# Side-chain swaps in a minibinder for CcgAII

The target was the CcgAII protein from Enterobacterales.

Target sequence: METFDTDKFRSELDILSRKIMPGCGLVFELYQRRLSAAIDNFVAGLPEEQQTLAFELARQEFDYRSAEEITDEIRRDTENGYCCHGLDRNCCPLGCGDLDQY

Starting binder: NPASLLDGKGVEKYISPSLSRESLETILRIARQREIRLIRRVEKKPTKIAKLFLRENRKAIALSEKYLKQLQ

Folding the sequences together gives this model.
């Protein structure tokens, strides 16, 4: 593992995080989903030999989850009666109980 | 607007004493439910970002309670 600049990578992810957070309200799951997608795109542009370490740092410090992990989490939440805002679907004041999905 | 808490903008900008009782009650109900999940998330993995969400959510609760009390 040569020349991976962890401090520069953190700085770039902080920029992504700041861009994404205002649009998510206080819904952590929405933030995590959007930031993780942005991280996927960003890391795809790094040299292949750096990508494993980049994802590990993102997972440890930026709550990164792969698209597959997020899809599984959404499925489990839906099965348990939660909406995309992390609330009980039938108690969500945004009317998510009337929605087909997230 | 009760949905403004969900836009990620600073809660102090969106929770004001001019909000209706209905709006404040909706915000408080959402924030209390979300706090439960956020506490569990921080207990499982106390990342900086998860803590930030919990802190801002608790501010939303405190402001909503304050302004509802002023409406009594």

Every structure and change in binding described here was computed, not measured.

## Where the binder's helices meet the target

Trial 1 was R34E/L38A/F53Y. On the binder's first helix, Arg34 lay against the target's Leu26 and Val27, hydrogen-bonding to the Leu26 backbone, while Leu38 grazed Phe28. On the second helix, Phe53 nestled among the target's Met21, Leu26, Val27, Phe28 and Tyr31. Predicted binding got worse. The binder shifted, Ala38 made no lasting contact, and Tyr53 kept most of the old packing. Glu34 lost the hydrogen bond and sat near the target's Glu29, so charge repulsion was a likely contributor.

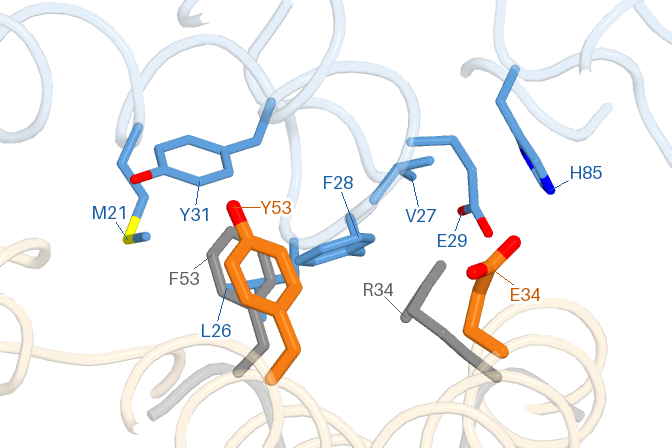
F53Y and R34E near the target's Met21, Leu26, Phe28 and Glu29, with old side chains gray, new ones orange and target residues blue. Dashes in these pictures mark polar contacts in a single prediction; some don't hold up in repeat predictions, and the text doesn't count them.

Trial 2, D7N/E22K/I49K, changed two binder residues that made no regular contact, along with Ile49, which rested on the target's Met21 and Tyr31 from the second helix. The modelled interface was about as stable as before, and the starting design stayed. Lys49 gave up Met21 but kept Tyr31, presumably because its long hydrocarbon stem could partly replace isoleucine.

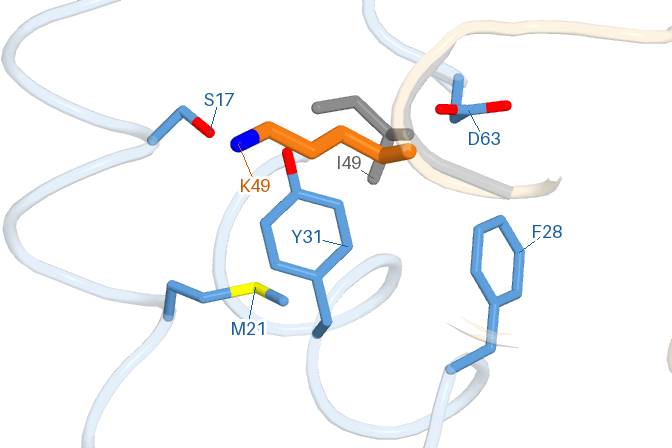
I49K beside the target's Met21, Phe28 and Tyr31.

Trial 3 was R29H/K45I/A50Y. The binder's Arg29 and Ala50 only brushed the target's Cys91 and Phe28, respectively. Lys45, in the loop between the helices, hydrogen-bonded to the target's Arg59 backbone and leaned on Gln60, close to the like-charged Arg65. The variant was expected to fall far short of the best design so far. It could not be placed reliably on the target, so any explanation is tentative: isoleucine cannot make lysine's side-chain hydrogen bond, and tyrosine may have been too large for position 50.

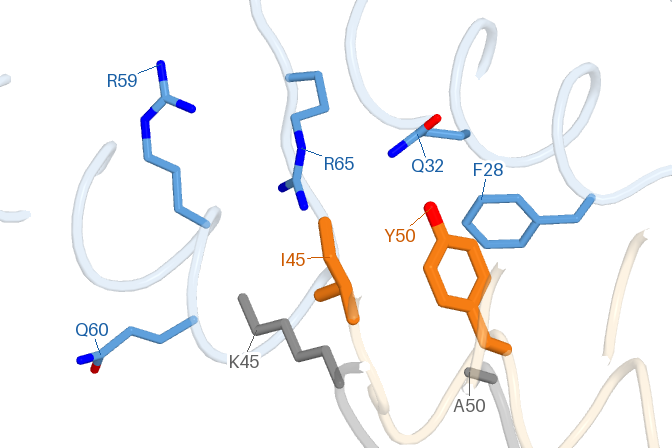
K45I and A50Y with the target's Phe28, Arg59, Gln60 and Arg65.

Trial 4, Q33M/N57G, altered two glancing contacts: first-helix Gln33 with the target's Leu87, Asp88 and Cys91, and second-helix Asn57 with its Leu26. This form was predicted to grip about as tightly as the best design so far and was not kept. Met33 settled against Leu87 and Cys91, Gly57 still skimmed Leu26, and the binder's Arg34 gained a salt bridge to the target's Glu29. Glycine's tendency to loosen helices may have offset these gains.

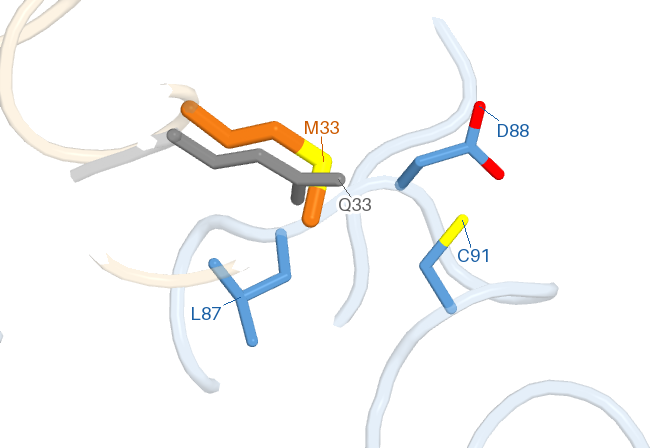
Q33M next to the target's Leu87, Asp88 and Cys91.

## The acidic patch and the surface around Tyr31

Trial 5 was R41N/A50S. Arg41, on the binder's first helix, lay over the target's Phe28 and formed salt bridges with Glu29 and Glu73; Ala50 sat at the edge of Phe28. Computed binding weakened. Both new residues touched Phe28, but the salt bridges from position 41 vanished, and the binder's Arg34 left the target's Leu26 for Glu29. A short, neutral asparagine was probably a poor match for this acidic patch.

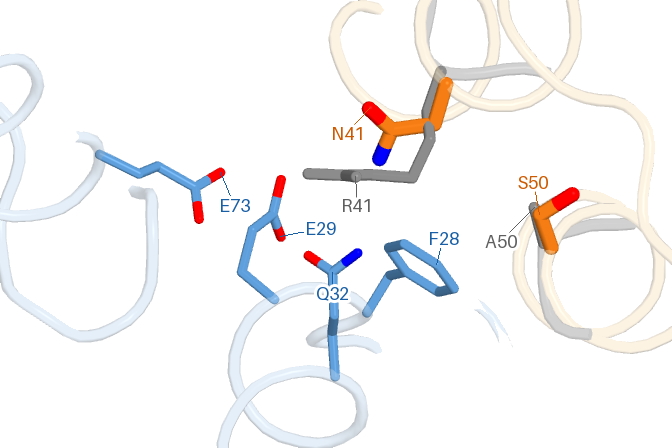
R41N and A50S with the target's Phe28, Glu29 and Glu73.

Trial 6, R34P/R41K/I49L, replaced the binder's arginines at the target's Leu26 and acidic patch, plus the isoleucine on Met21 and Tyr31. The predicted interface was less stable. The binder moved, Leu49 traded the target's Met21 for Phe62, and Lys41 bridged to Glu29 but not Glu73. Pro34 lost the hydrogen bond to Leu26 and, lacking a backbone NH, may also have strained its helix.

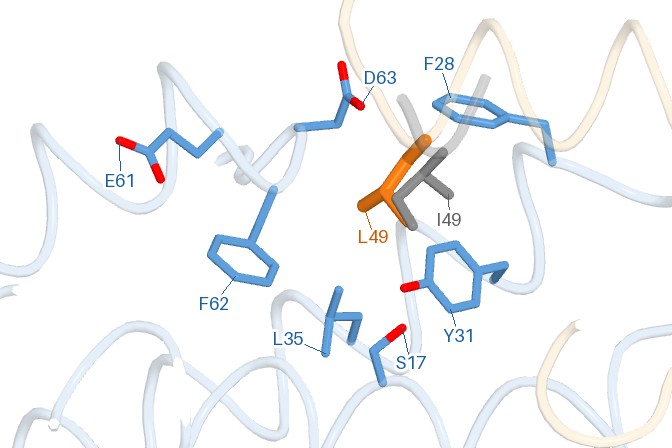
I49L among the target's Phe28, Tyr31 and Phe62.

Trial 7 was K9R/R37G/E56Q. The binder's loop residue Lys9 had no regular partner, and Glu56 grazed the target's Leu26. First-helix Arg37 formed salt bridges with the target's Glu29 and Asp77 and hydrogen-bonded to the Gly86 backbone. The variant was expected to bind less well than the best design so far. Gly37 lost those bonds, the binder shifted, and its Ile30 came away from the target's Leu87 and Pro93. With little change in contacts at positions 9 and 56, the missing arginine was the likeliest cause.

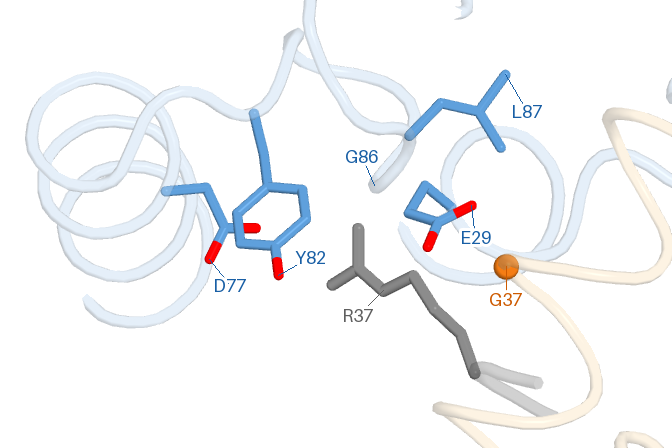
R37G opposite the target's Glu29, Asp77 and Gly86.

Trial 8, S23R/I49F/F53Y, changed first-helix Ser23, which had no steady partner, and the binder's Ile49 and Phe53, which shared the target's Met21 and Tyr31. This form was predicted to grip more tightly and became the best design so far. Phe49 kept the old contacts and added the target's Ser17 and Phe62, while Tyr53 retained all of phenylalanine's partners. Arg23 found none, but the binder's Lys48 gained a salt bridge to the target's Asp14. Broader coverage by the ring at 49 plausibly helped, though no swap was tested alone.

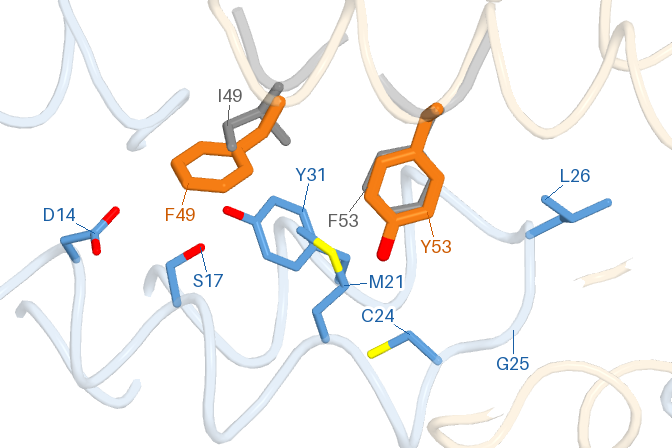
F53Y and I49F with the target's Ser17, Met21, Leu26 and Tyr31.

## Around Leu26 and Phe28

Trial 9 was R41Q/Y53V/E56Q. The binder's Arg41 held the target's Phe28 and Glu29, Tyr53 filled the hydrophobic patch from Met21 to Tyr31, and Glu56 skimmed Leu26. Predicted binding got far worse. No trustworthy arrangement of the complex emerged, but removing both a salt bridge and a central aromatic ring could well have been too much.

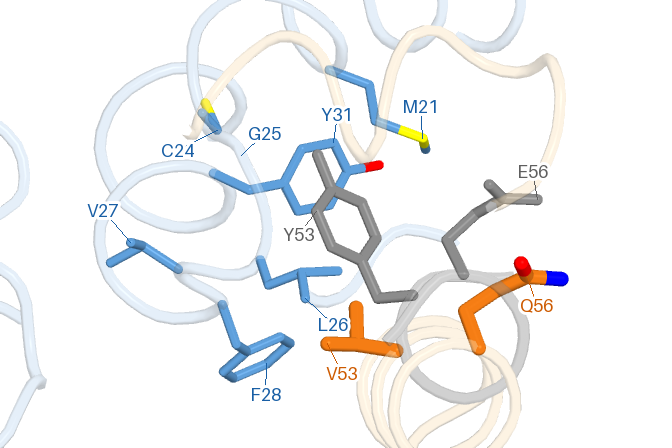
Y53V and E56Q near the target's Met21, Leu26, Phe28 and Tyr31.

Trial 10, V11F/R34V/N57W, surrounded the target's Leu26, which the binder's Arg34 pressed against and its loop residue Val11 and Asn57 touched lightly. The modelled interface lost stability. Phe11 and Trp57 both closed onto Leu26, and Trp57 hydrogen-bonded to its backbone, while Val34 merely brushed the target's Leu87. The added packing apparently could not make up for the arginine, or the large rings carried a cost of their own.

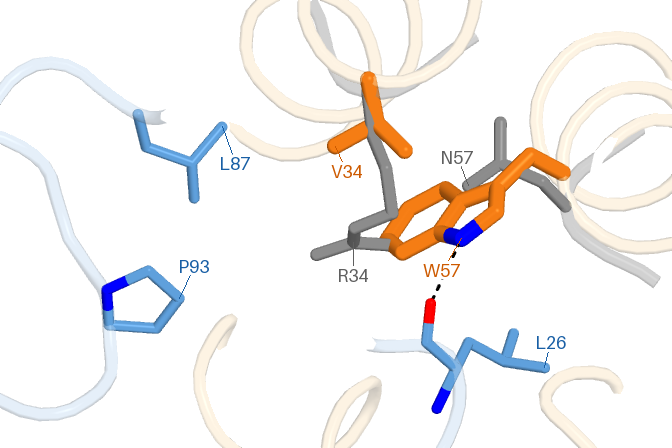
R34V and N57W with the target's Leu26, Leu87 and Pro93.

Trial 11 was Q33D/L38E, both on the first helix. Gln33 had skirted the target's Leu87, Asp88 and Cys91, and Leu38 now rested on its Phe28. The variant was expected to fall short of the best design so far. Asp33 lay near the target's Asp88 and Glu38 near its Glu29, while the binder's Arg34 left Leu26. Adding negative charge opposite acidic residues, at the expense of a hydrophobic contact, probably explained the loss.

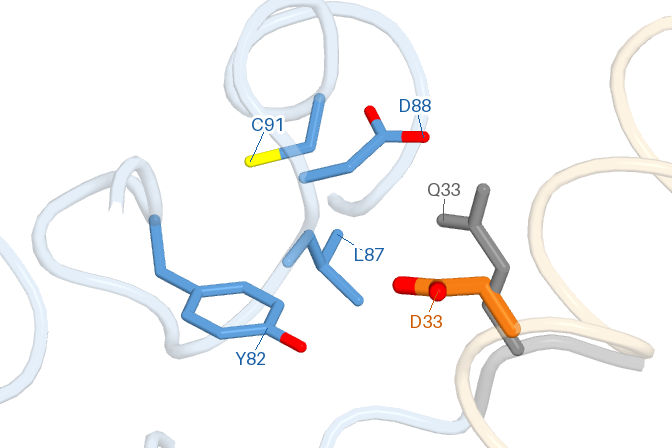
Q33D beside the target's Tyr82, Leu87 and Asp88.

Trial 12, A50L/E56K, changed two second-helix residues with marginal contacts: Ala50 with the target's Phe28 and Asp63, and Glu56 with its Leu26. The predicted grip was looser. Yet Leu50 met Phe28, and Lys56 hydrogen-bonded to the target's Gly25 backbone. These contacts did not explain the result.

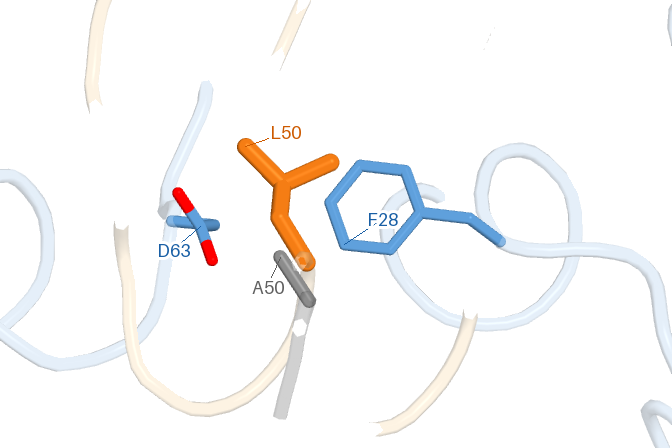
A50L with the target's Phe28 and Asp63.

Trial 13 was I30T/A50V. First-helix Ile30 lay against the target's Leu87 and Pro93, and Ala50 again just reached Phe28 and Asp63. Computed binding improved, making this the best design so far. Thr30 kept only a faint contact with the target's Leu94, whereas Val50 sat against Phe28 and the binder's Asn57 gained a hydrogen bond to the Leu26 backbone. The binder's contacts with the target's Asp14 and Ser17 dropped away. Compact valine may have fitted beside Phe28 better than leucine or tyrosine, although the smaller residue at 30 may equally have let the binder reseat.

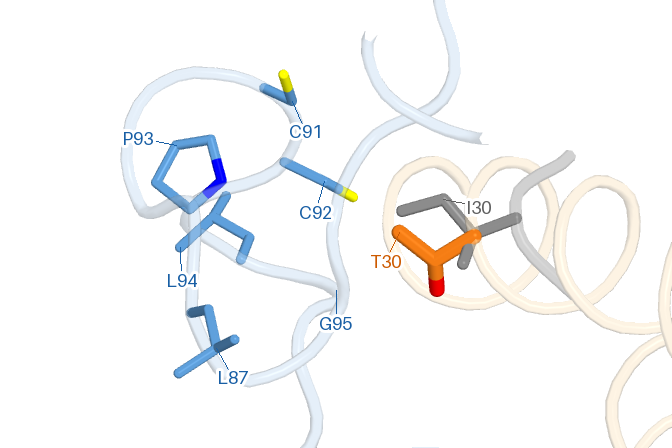
I30T near the target's Leu87, Pro93 and Leu94.

Trial 14, R41K/V50A/Y53W, changed three binder residues that met the target's Phe28. Arg41 also bridged to Glu29 and Glu73, and Tyr53 spanned the patch out to Met21. The predicted interface was far less stable. Lys41 kept the salt bridges, but Ala50 drew back from Phe28, and Trp53 exchanged the target's Met21 for Gly25. Tryptophan may have been too bulky to sit as tyrosine had, though these modest contact changes did not fully account for so large a drop.

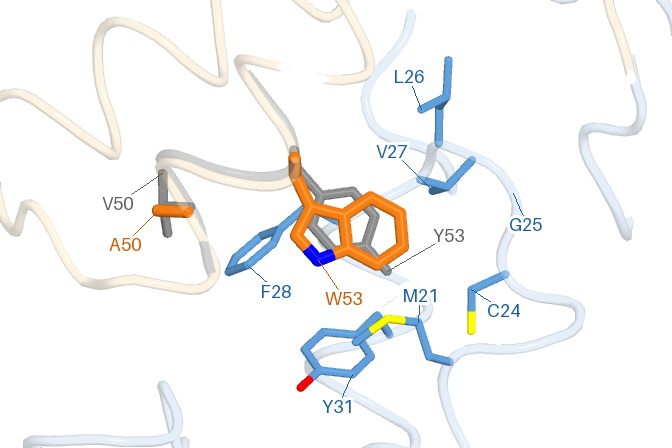
Y53W and V50A with the target's Met21, Gly25, Phe28 and Tyr31.

Trial 15 was Y14I/Y53D. The binder's loop residue Tyr14 touched the target's Tyr102, while Tyr53 occupied the hydrophobic patch. The variant was expected to bind far less well than the best design so far. Its position on the target was too uncertain to read contacts from, but a short, charged aspartate among nonpolar side chains would probably have been costly.

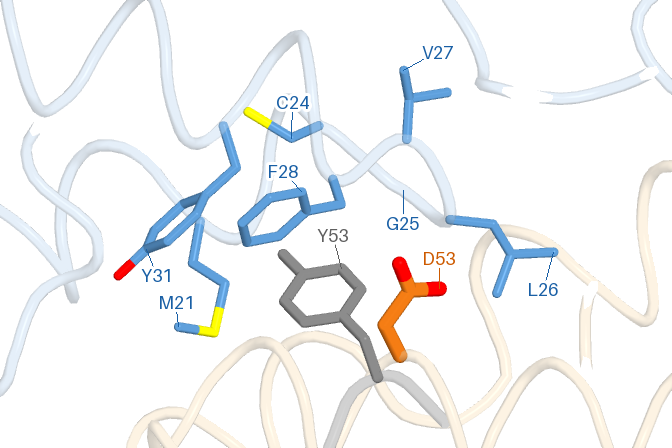
Y53D amid the target's Met21, Leu26, Val27, Phe28 and Tyr31.

## Charged contacts and the rim of the interface

Trial 16, R29K/R37H, replaced two first-helix arginines. Arg29 had no lasting partner, whereas Arg37 bridged to the target's Glu29, Glu73 and Asp77. This form was predicted to grip less tightly. Lys29 stayed clear, and His37 leaned on the target's Gly86 with no salt bridges. Shorter and mostly uncharged, histidine seemed unable to serve the acidic patch, much like glycine earlier.

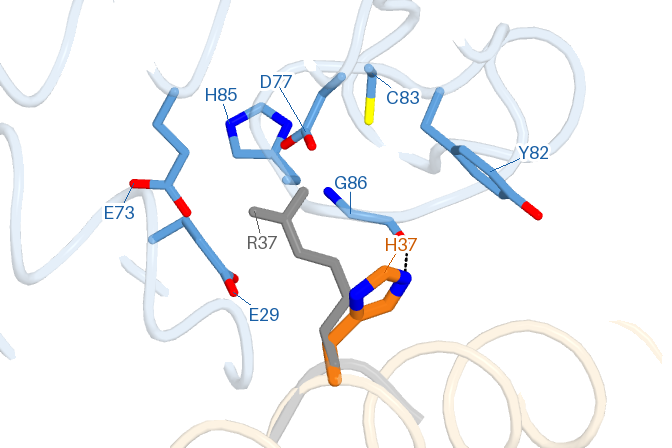
R37H facing the target's Glu29, Glu73, Asp77 and Gly86.

Trial 17 was I27H/T30R. On the first helix, Ile27 touched the target's Tyr102 and Thr30 brushed its Leu94. Predicted binding stayed about where it was, and the swaps were not kept. His27 met the target's Leu99 and Arg30 its Gly97, while the binder's Val11 lost Leu26. This edge of the interface seemed able to trade one contact for another.

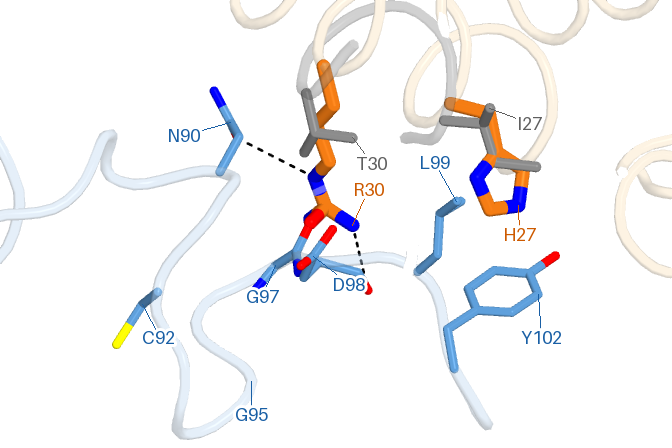
T30R and I27H near the target's Gly97, Leu99 and Tyr102.

Trial 18 was L5I/K45G/N57T. The binder's loop residue Leu5 rested on the target's Met21, Lys45 hydrogen-bonded to its Arg59 backbone and Gln60, and Asn57 to its Leu26 backbone. The modelled interface was less stable. Ile5 kept Met21, but Gly45 lost contact and Thr57 only grazed Leu26. The missing hydrogen bonds probably outweighed the regained contacts with the target's Asp14, Ser17 and Leu87.

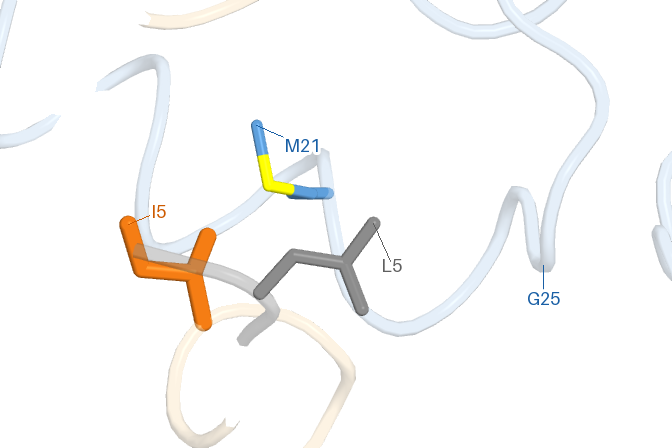
L5I beside the target's Met21 and Gly25.

Trial 19, F49H/L52Y, changed two second-helix residues on the target's Met21, with Phe49 also reaching Tyr31 and Phe62. The variant was expected to roughly equal the best design so far and was not adopted. Tyr52 kept Met21, while His49 lost Phe62 but hydrogen-bonded to the target's Ser17 and Tyr31. Polar bonds plausibly made up for the lost packing.

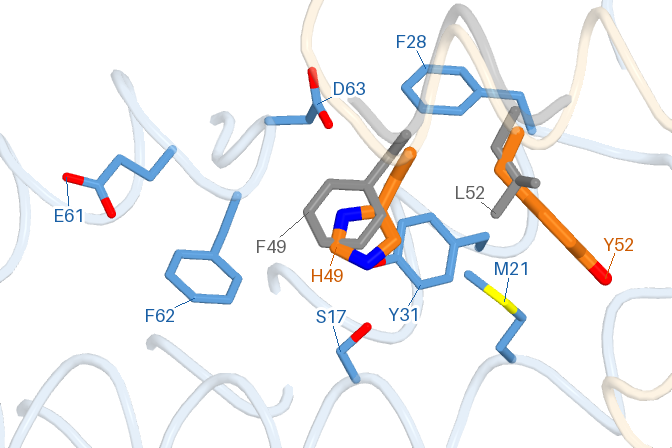
F49H and L52Y with the target's Ser17, Met21, Tyr31 and Phe62.

## The whole interface

The overall best design came from trial 13 and carried S23R/I30T/I49F/A50V/F53Y. It was predicted to bind far better than the starting design, with a confidently modelled interface.

Final binder: NPASLLDGKGVEKYISPSLSRERLETILRTARQREIRLIRRVEKKPTKFVKLYLRENRKAIALSEKYLKQLQ

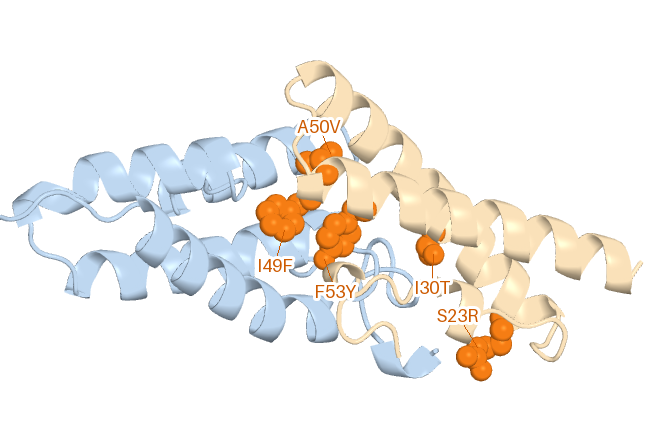
The final complex, with the target pale blue, the binder pale orange and side chains that differ from the start as orange spheres.

Because swaps came in groups, the preferences at single positions remain inferences. Over the target's hydrophobic patch of Met21, Leu26, Val27, Phe28 and Tyr31, the predictions favored tyrosine or phenylalanine at binder position 53, compact valine at 50 and leucine at 38. Phenylalanine suited position 49, with histidine a plausible alternative.

They also favored long, positive side chains: arginine at binder positions 37 and 41 for the target's Glu29, Glu73 and Asp77, arginine at 34 for Leu26 and its backbone, and lysine at 45 for the Arg59 backbone and Gln60. Binder positions 27, 30 and 52 appeared more forgiving.

The predictions argued against acidic residues facing the target's Glu29, against replacing those arginines, and against a small, charged or oversized residue at binder position 53. Extra contacts alone did not reliably improve predicted binding.